Q: What surface of the target does this binder cover?

A: The target is an Xcc1710-like domain-containing protein from Maricaulaceae. The binder, a 67-residue minibinder, covers a strand and its flanking loops near the start of the target sequence, together with a helix near the end and the strand leading into it. Every structure and binding outcome here is a computer prediction, not a measurement.

Q: Here are the starting sequences.

Target: MASELRVPAIDAFGDGGFRIGGVRKDGATLILDGAARAWTGAPDSPAGLAPEHFDDLIGARLRPDVVVLGAGARLVHPPADVRRAFREAGIGLEVMDTGSACRAYNLLASEARRVYAALLPV

Starting binder: PERRYFRHGDRPIVVVEIRDAKYEDGLAIFKPQRLPGGEDQFPVTPSEVESFIAFFRRMGFEEIPRP

Predicted starting complex, target first:
Amino acid sequence: MASELRVPAIDAFGDGGFRIGGVRKDGATLILDGAARAWTGAPDSPAGLAPEHFDDLIGARLRPDVVVLGAGARLVHPPADVRRAFREAGIGLEVMDTGSACRAYNLLASEARRVYAALLPV
Amino acid sequence: PERRYFRHGDRPIVVVEIRDAKYEDGLAIFKPQRLPGGEDQFPVTPSEVESFIAFFRRMGFEEIPRP
């Protein structure tokens, strides 16, 4: 009988990927519903982001309170229509460089608030 | 290393340790450490610290003096 376990932590990032719960993940990564999965269709940089790239997060069955966006090697803001999509959905969007985003996600993992992540690799 | 301390409600204190990243096989290693007092210690680089602290404040964390 399986029960919900603690959300796996992000241990490391770099070389085009992440280590999450001790498991290597290559490429852009989403974290939602307590698990990491490939961020299919993610662009190479934040400038190429569009609202549809976040459909899995915004439309998640368990709606998040906040999404943390890891924008790559340094903070680069996504286009305004992305921020508008999150605002219209009532979901917070925190944009940071990927390293800071990983740390913020880990911090919030034990919070009562529901947090998801969208992470571009570095 | 410089440390800054944060509190939010009844939660354990968060310790932000500001230091250069350690790398293994091209990966920046930053695993949080649980301290004996139950605090969570997060290593953060100098270039990341302002973003991370700003995030803390937006989430309602309050900076406190070293306990």

Each step mutates the running best, initially this binder. What's the binding verdict on Leu27 to Lys?

A: Indifferent: no real change is predicted. Leu27, in a binder loop, rests against target Ala12, Phe13 and Gly14. Lysine keeps those contacts and reaches target Gly17 and Phe18, but brings its positive charge near target Arg24. The extra packing and the repulsion may cancel. Leucine stays.

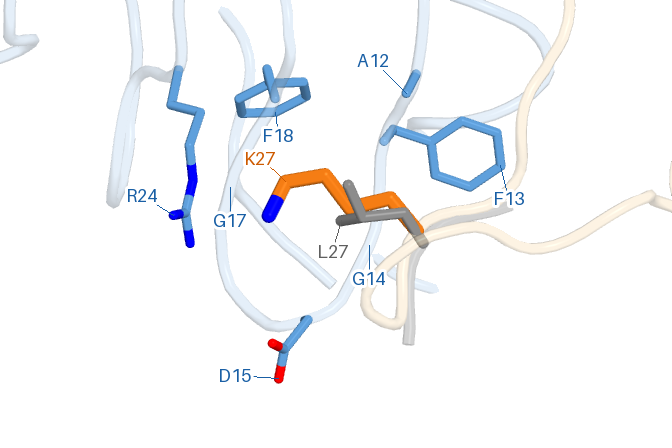
Binder Leu27 to Lys beside target Ala12, Phe13, Gly14, Phe18 and Arg24, with the old side chain gray, the new one orange and target residues blue. In every panel, a dashed line is a polar contact in that particular model; a bond that most other predictions lack is treated as absent in the text.

Q: Tell me whether Phe30 to His affects binding.

A: It doesn't appear to in the predictions. In the binder's loop, Phe30 lies against target Ile10 through Phe13, Cys102 and Arg103, and its backbone hydrogen-bonds to that of target Asp11. Histidine keeps that bond and the Phe13 and Arg103 contacts. It also hydrogen-bonds to Arg103, perhaps offsetting the packing it loses. It is not adopted.

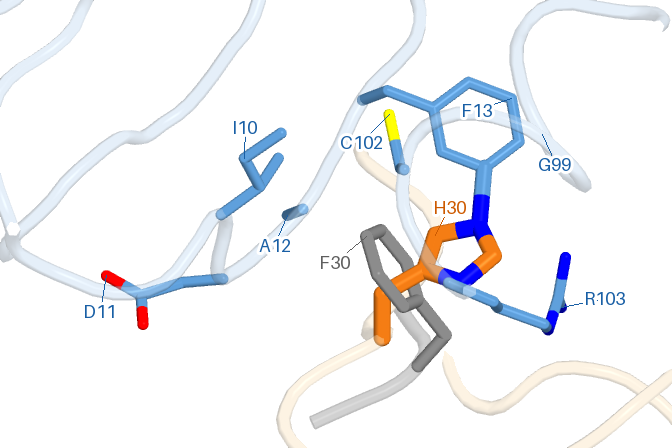
Binder Phe30 to His among target Asp11, Phe13, Cys102 and Arg103.

Q: Would Asp25 to Glu make the binder better?

A: Probably not; predicted binding looks unchanged. The mutation lengthens an acidic loop side chain, and neither version makes lasting contact with the target. Aspartate stays.

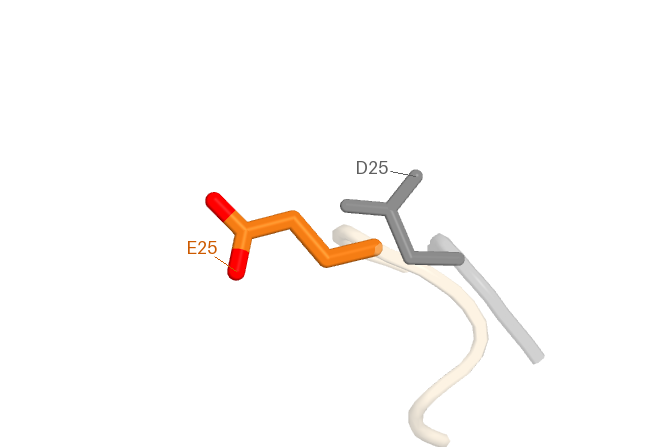
Binder Asp25 to Glu, with no target residue near enough to show.

Q: Where does the His8 to Asn variant land relative to the running best?

A: On par, as modelled. This loop histidine only grazes target Glu111, and asparagine has no stable contact, so that touch seems to matter little. The starting design remains the running best.

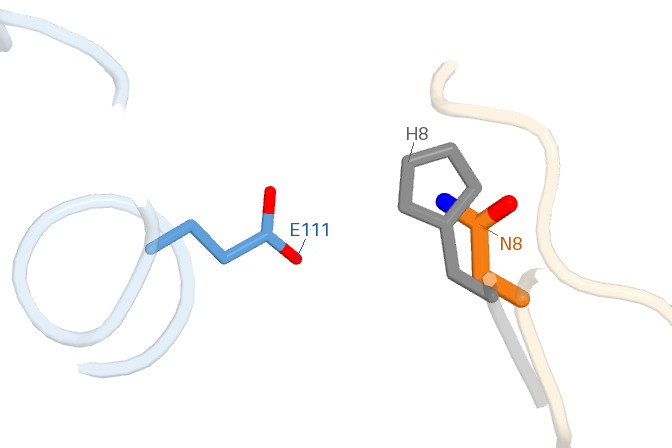
Binder His8 to Asn near target Glu111.

Q: What's the verdict on Phe30 to Ala?

A: Favorable: stronger predicted binding. Alanine gives up most of the ring's packing but still touches target Phe13 and keeps the backbone bond to Asp11. New backbone hydrogen bonds link it to target Asn106, and binder Ile29 to target Arg103, although binder Val44 loses its packing against Arg103. A methyl group may let the loop settle where a ring holds it off. Ala30 is carried forward.

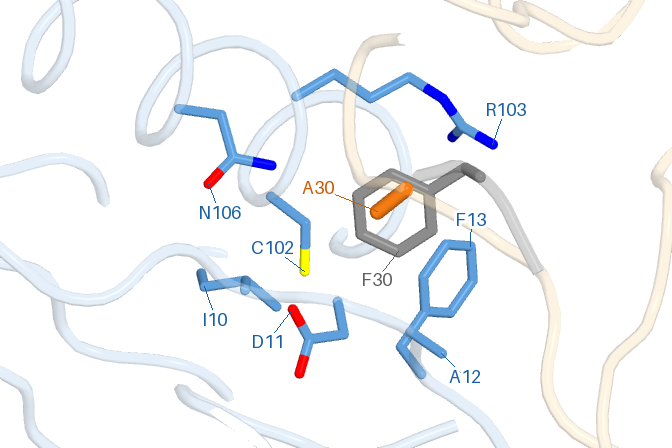
Binder Phe30 to Ala among target Asp11, Phe13, Arg103 and Asn106.

Q: Do Ala30 to Tyr and Phe55 to Tyr together affect binding?

A: They seem to: predicted binding weakens sharply, and the binder can no longer be placed reliably. Tyr30 returns a ring to the loop. Tyr55 adds a hydroxyl to a helix residue that otherwise nestles against target Glu94, Met96, Ala104, Leu107 and Leu108, a mostly nonpolar patch. Either could be responsible, and neither is kept.

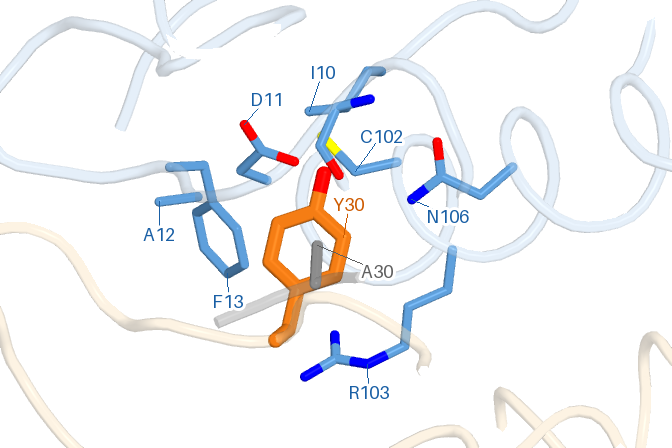
Binder Ala30 to Tyr with target Asp11, Phe13, Arg103 and Asn106.

Q: Would Ala30 to Trp make the binder better?

A: Probably not; it is predicted to be worse. Tryptophan holds the backbone bond to target Asp11 and touches Phe13 and Arg103, but loses the bond to Asn106. Backbone hydrogen bonds also disappear between binder Lys31 and target Asp11, and from binder Ile29 and Pro43 to target Arg103. The bulky ring plausibly displaces its neighbours. Alanine stays.

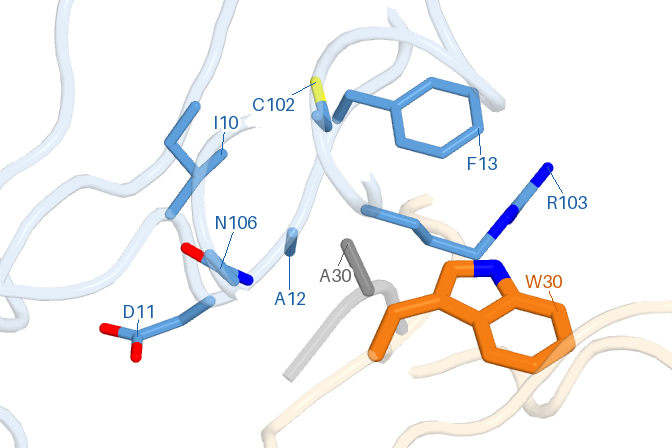
Binder Ala30 to Trp among target Asp11, Phe13, Arg103 and Asn106.

Q: Where does a variant with Asp25 to Phe and Phe55 to Val land?

A: Level with the running best in the predictions. Binder position 25 only brushes target Arg19 either way. In the binder's helix, Val55 retains target Met96 and Ala104 but no longer reaches Glu94, Leu107 or Leu108, while binder Arg58 gains packing against Glu94. A smaller nonpolar residue seems tolerable at 55, at least in this pairing. Neither mutation is kept.

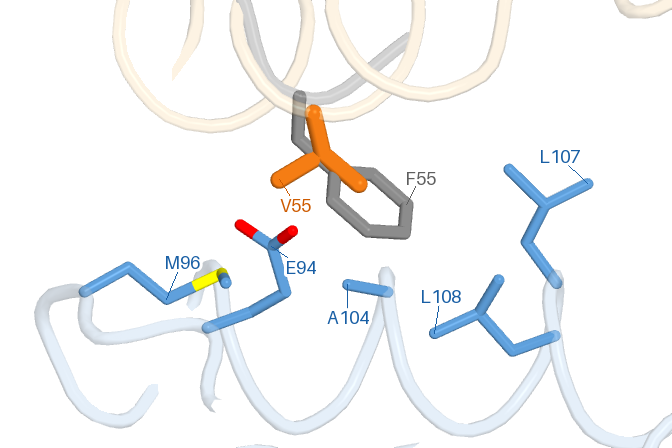
Binder Phe55 to Val with target Glu94, Met96, Ala104, Leu107 and Leu108.

Q: What's the verdict on Ala28 to Met with Ile29 to Trp?

A: Indifferent: computed binding is about the same. Binder residue 28 still touches target Phe13 and pairs with its backbone, and residue 29 keeps its backbone bond to target Arg103. Binder Phe42 gains contact with Arg103. These loop positions appear to work largely through backbone bonds, which could explain why larger side chains add little. The running best stands.

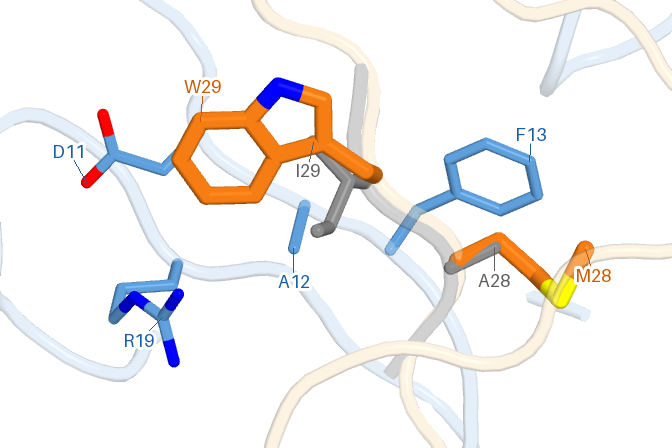
Binder Ala28 to Met and Ile29 to Trp beside target Asp11, Ala12, Phe13 and Arg19.

Q: Tell me whether Ala30 to Lys affects binding.

A: It seems to: predicted binding is far weaker. No dependable bound arrangement emerges, so there are no new contacts to explain it. A long, positive side chain may fit poorly in alanine's place near target Phe13 and the positive Arg103. Alanine stays.

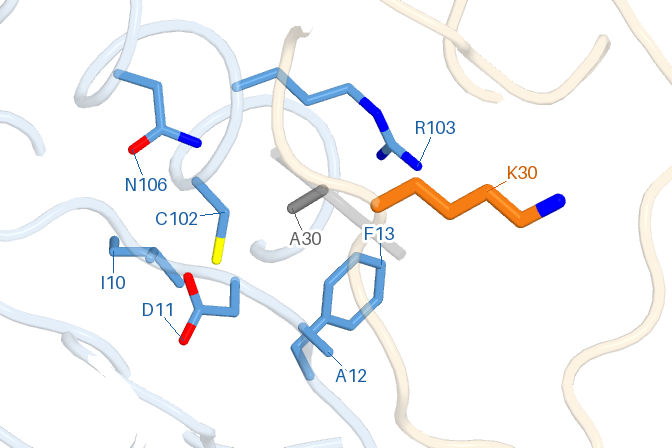
Binder Ala30 to Lys, overlaid on the earlier design's pose, with target Asp11, Phe13, Arg103 and Asn106.

Q: Would Ala30 to Asp make the binder better?

A: Probably not; modelled binding looks worse. Aspartate forms a salt bridge with target Arg103, and binder Phe52 gains contact with target Ser100. But residue 30 loses target Phe13 and its backbone bonds to Asp11 and Asn106, and binder Ile29 loses its bond to Arg103. The charge pair apparently cannot make up for the loop's lost hydrogen bonds, and the mutation is dropped.

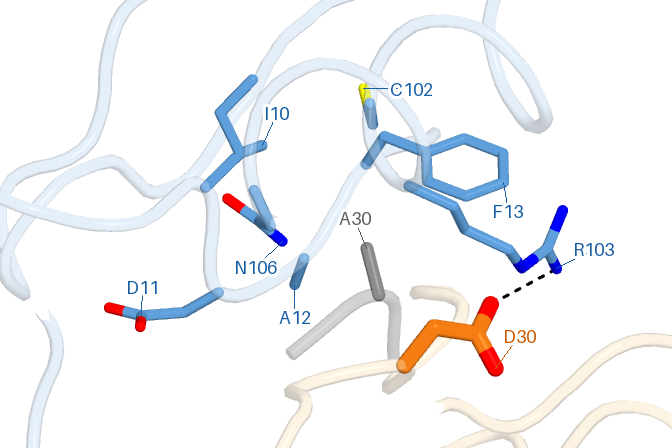
Binder Ala30 to Asp among target Asp11, Phe13, Arg103 and Asn106.

Q: Where does Arg34 to Val land relative to the running best?

A: On par, by prediction. Valine generally suits a strand like this one, but neither residue engages the target consistently. Arginine stays.

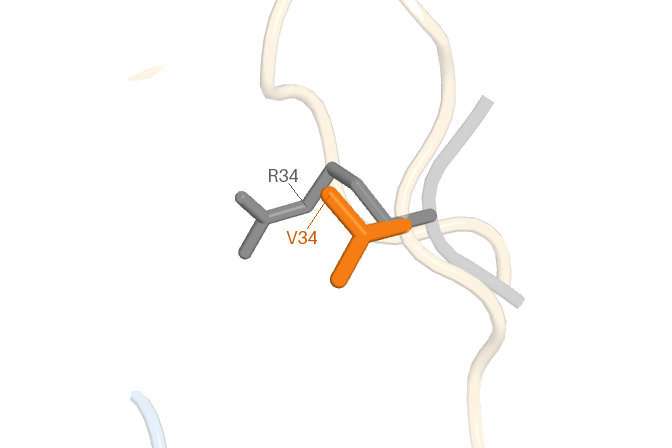
Binder Arg34 to Val, with no target residue close enough to draw.

Q: What's the verdict on Ala30 to Gly with Val44 to Ala?

A: Unfavorable: much weaker predicted binding, with no trustworthy placement on the target. Glycine removes the methyl group near target Phe13 and may loosen the loop. Ala44 shortens a binder strand residue that only skims target Arg103. The step cannot separate their effects, and both are discarded.

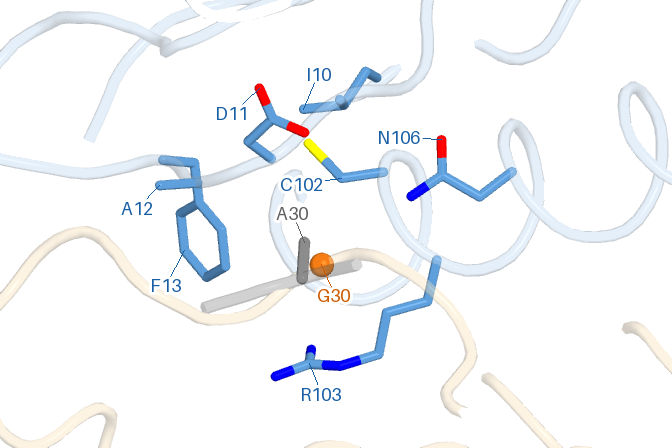
Binder Ala30 to Gly with target Asp11, Phe13, Arg103 and Asn106.

Q: Does Ala28 to Leu affect binding?

A: It doesn't appear to, as computed. Like alanine, leucine touches target Phe13 and bonds to it backbone to backbone. There seems to be room here for a larger side chain but no reward for it. Ala28 stays.

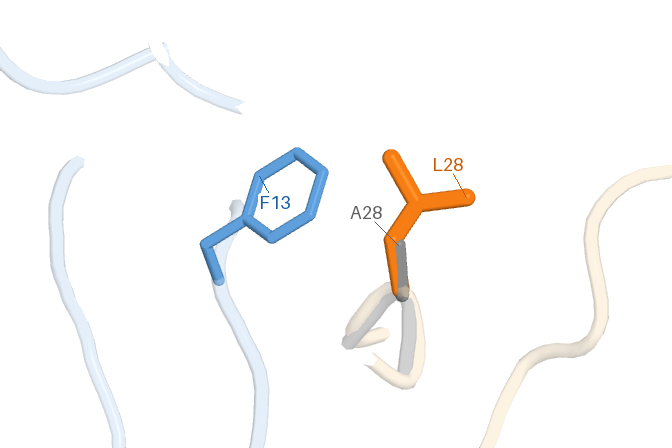
Binder Ala28 to Leu beside target Phe13.

Q: Would Ala30 to Arg make the binder better?

A: Probably not; binding is expected to weaken. Arginine keeps alanine's contacts and adds target Cys102 and Arg103, but that puts like charges together. Binder Ile29 and Pro43 lose their backbone bonds to Arg103, and binder Phe52 leaves target Ala104. Bulk and repulsion may outweigh a new hydrogen bond from binder His8 to target Glu111. The running best keeps alanine.

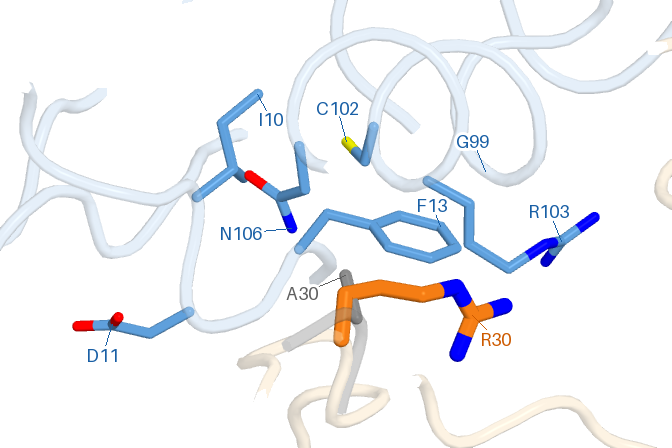
Binder Ala30 to Arg among target Asp11, Phe13, Cys102, Arg103 and Asn106.

Q: Where does Leu27 to Phe with Ile29 to Val land?

A: Below the running best in the predictions. Phe27 keeps target Ala12 and Phe13 but trades Gly14 and Asp15 for Gly17, Phe18 and Arg24. Val29 preserves the backbone bond to target Arg103. The visible shift is at binder position 27, but neither mutation is tested alone, so the cause stays open. Neither is kept.

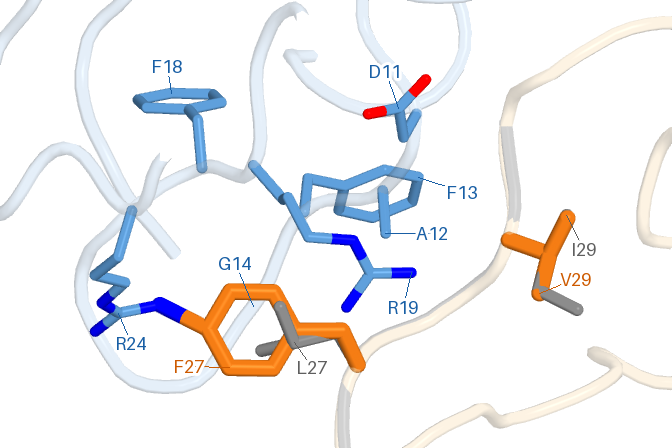
Binder Leu27 to Phe and Ile29 to Val with target Ala12, Phe13, Gly14, Phe18 and Arg24.

Q: What's the verdict on Ser51 to Asn?

A: Indifferent: no real change is expected. From the binder's helix, serine makes only glancing contact with target Met96, Asp97 and Ser100, and asparagine finds no steady partner. Little seems to be lost, and serine stays.

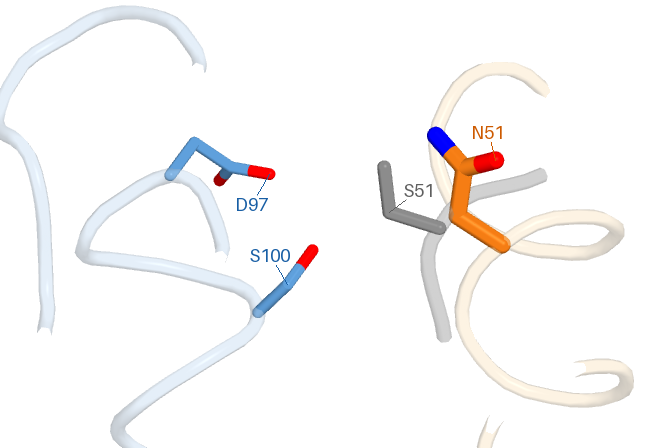
Binder Ser51 to Asn near target Asp97 and Ser100.

Q: Tell me whether Tyr23 to Asn affects binding.

A: It seems to: predicted binding improves greatly. The loop tyrosine has no lasting target contact, and asparagine only grazes target Ala12, so direct contacts don't explain the gain. Elsewhere, binder Ala30 now meets target Ile10, binder Phe42 meets target Arg103, and binder Ser51 hydrogen-bonds to target Asp97. The smaller residue may let the binder seat differently. Asn23 joins Ala30 in the running best.

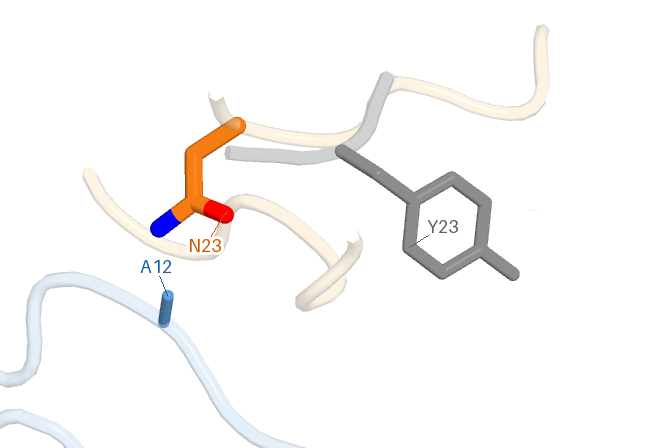
Binder Tyr23 to Asn near target Ala12.

Q: Would Asp40 to Leu with Phe56 to Leu make the binder better?

A: Probably, yes; predicted binding improves. Asp40, in a binder strand, has no stable target contact, whereas leucine lightly touches target Leu107 and Ser110. In the binder's helix, Phe56 leans on Leu107, which Leu56 only brushes. Binder Val14 now reaches Leu107, and binder Ser51 hydrogen-bonds to target Ser100. Meanwhile binder Ala30 loses target Ile10, and binder Phe52 loses packing against target Ser100 and Ala104. Nonpolar repacking around Leu107 may help, but neither mutation can take the credit alone. Both are carried forward.

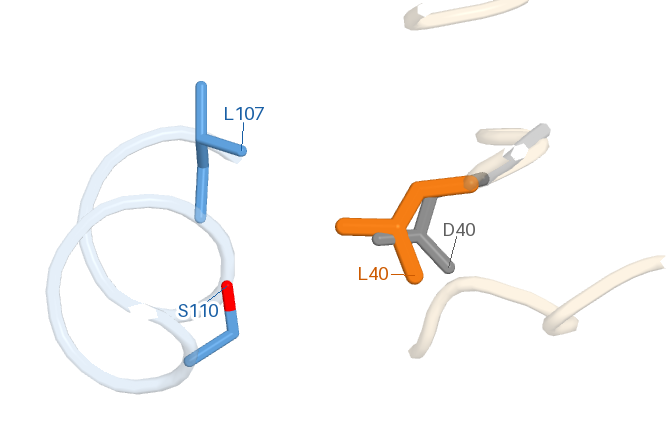
Binder Asp40 to Leu beside target Leu107 and Ser110.

Q: Which design ranks best overall?

A: The one carrying Tyr23 to Asn, Phe30 to Ala, Asp40 to Leu and Phe56 to Leu. Its predicted binding is far better than the starting design's, and its interface is modelled with confidence.

Its sequence is: PERRYFRHGDRPIVVVEIRDAKNEDGLAIAKPQRLPGGELQFPVTPSEVESFIAFLRRMGFEEIPRP

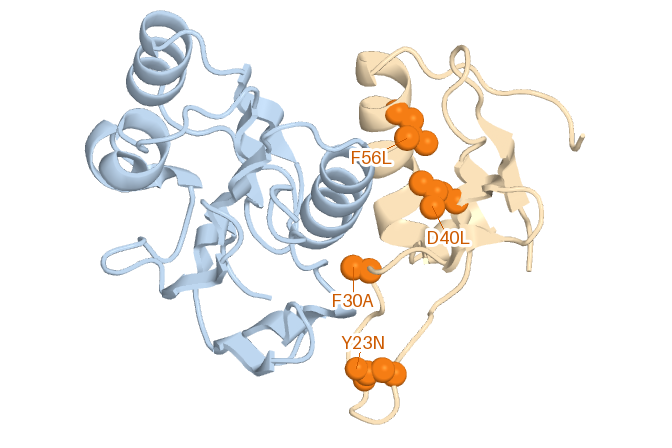
The whole final complex, with the target pale blue, the binder pale orange and side chains that differ from the start as orange spheres.

Q: What does this target want from a binder?

A: The predictions favor a binder loop, residues 28 to 31, held by backbone hydrogen bonds to target Asp11, Phe13, Arg103 and Asn106. Position 30 does best with small, uncharged alanine. Position 28 accepts larger nonpolar residues, 29 tolerates tryptophan in the pairing tried, and leucine or lysine at 27 covers target Ala12 through Gly14.

They also favor nonpolar side chains over target Met96, Ala104, Leu107 and Leu108, supplied by binder Val14, Phe42, Phe55 and Phe61, with leucines at 40 and 56 as a pair. Around that patch, binder Arg11, Glu48 and Arg58 form salt bridges with target Glu111, Arg103 and Glu94 respectively, though no step tests them. Asparagine is favored over tyrosine at binder position 23, despite hardly touching the target.

What the predictions disfavor most clearly is a ring or a charge at binder position 30. Glycine there and phenylalanine at 27 are also suspect, though each appears only alongside another mutation. Overall, they favor preserving the loop's backbone hydrogen bonds over adding side-chain contacts at their expense.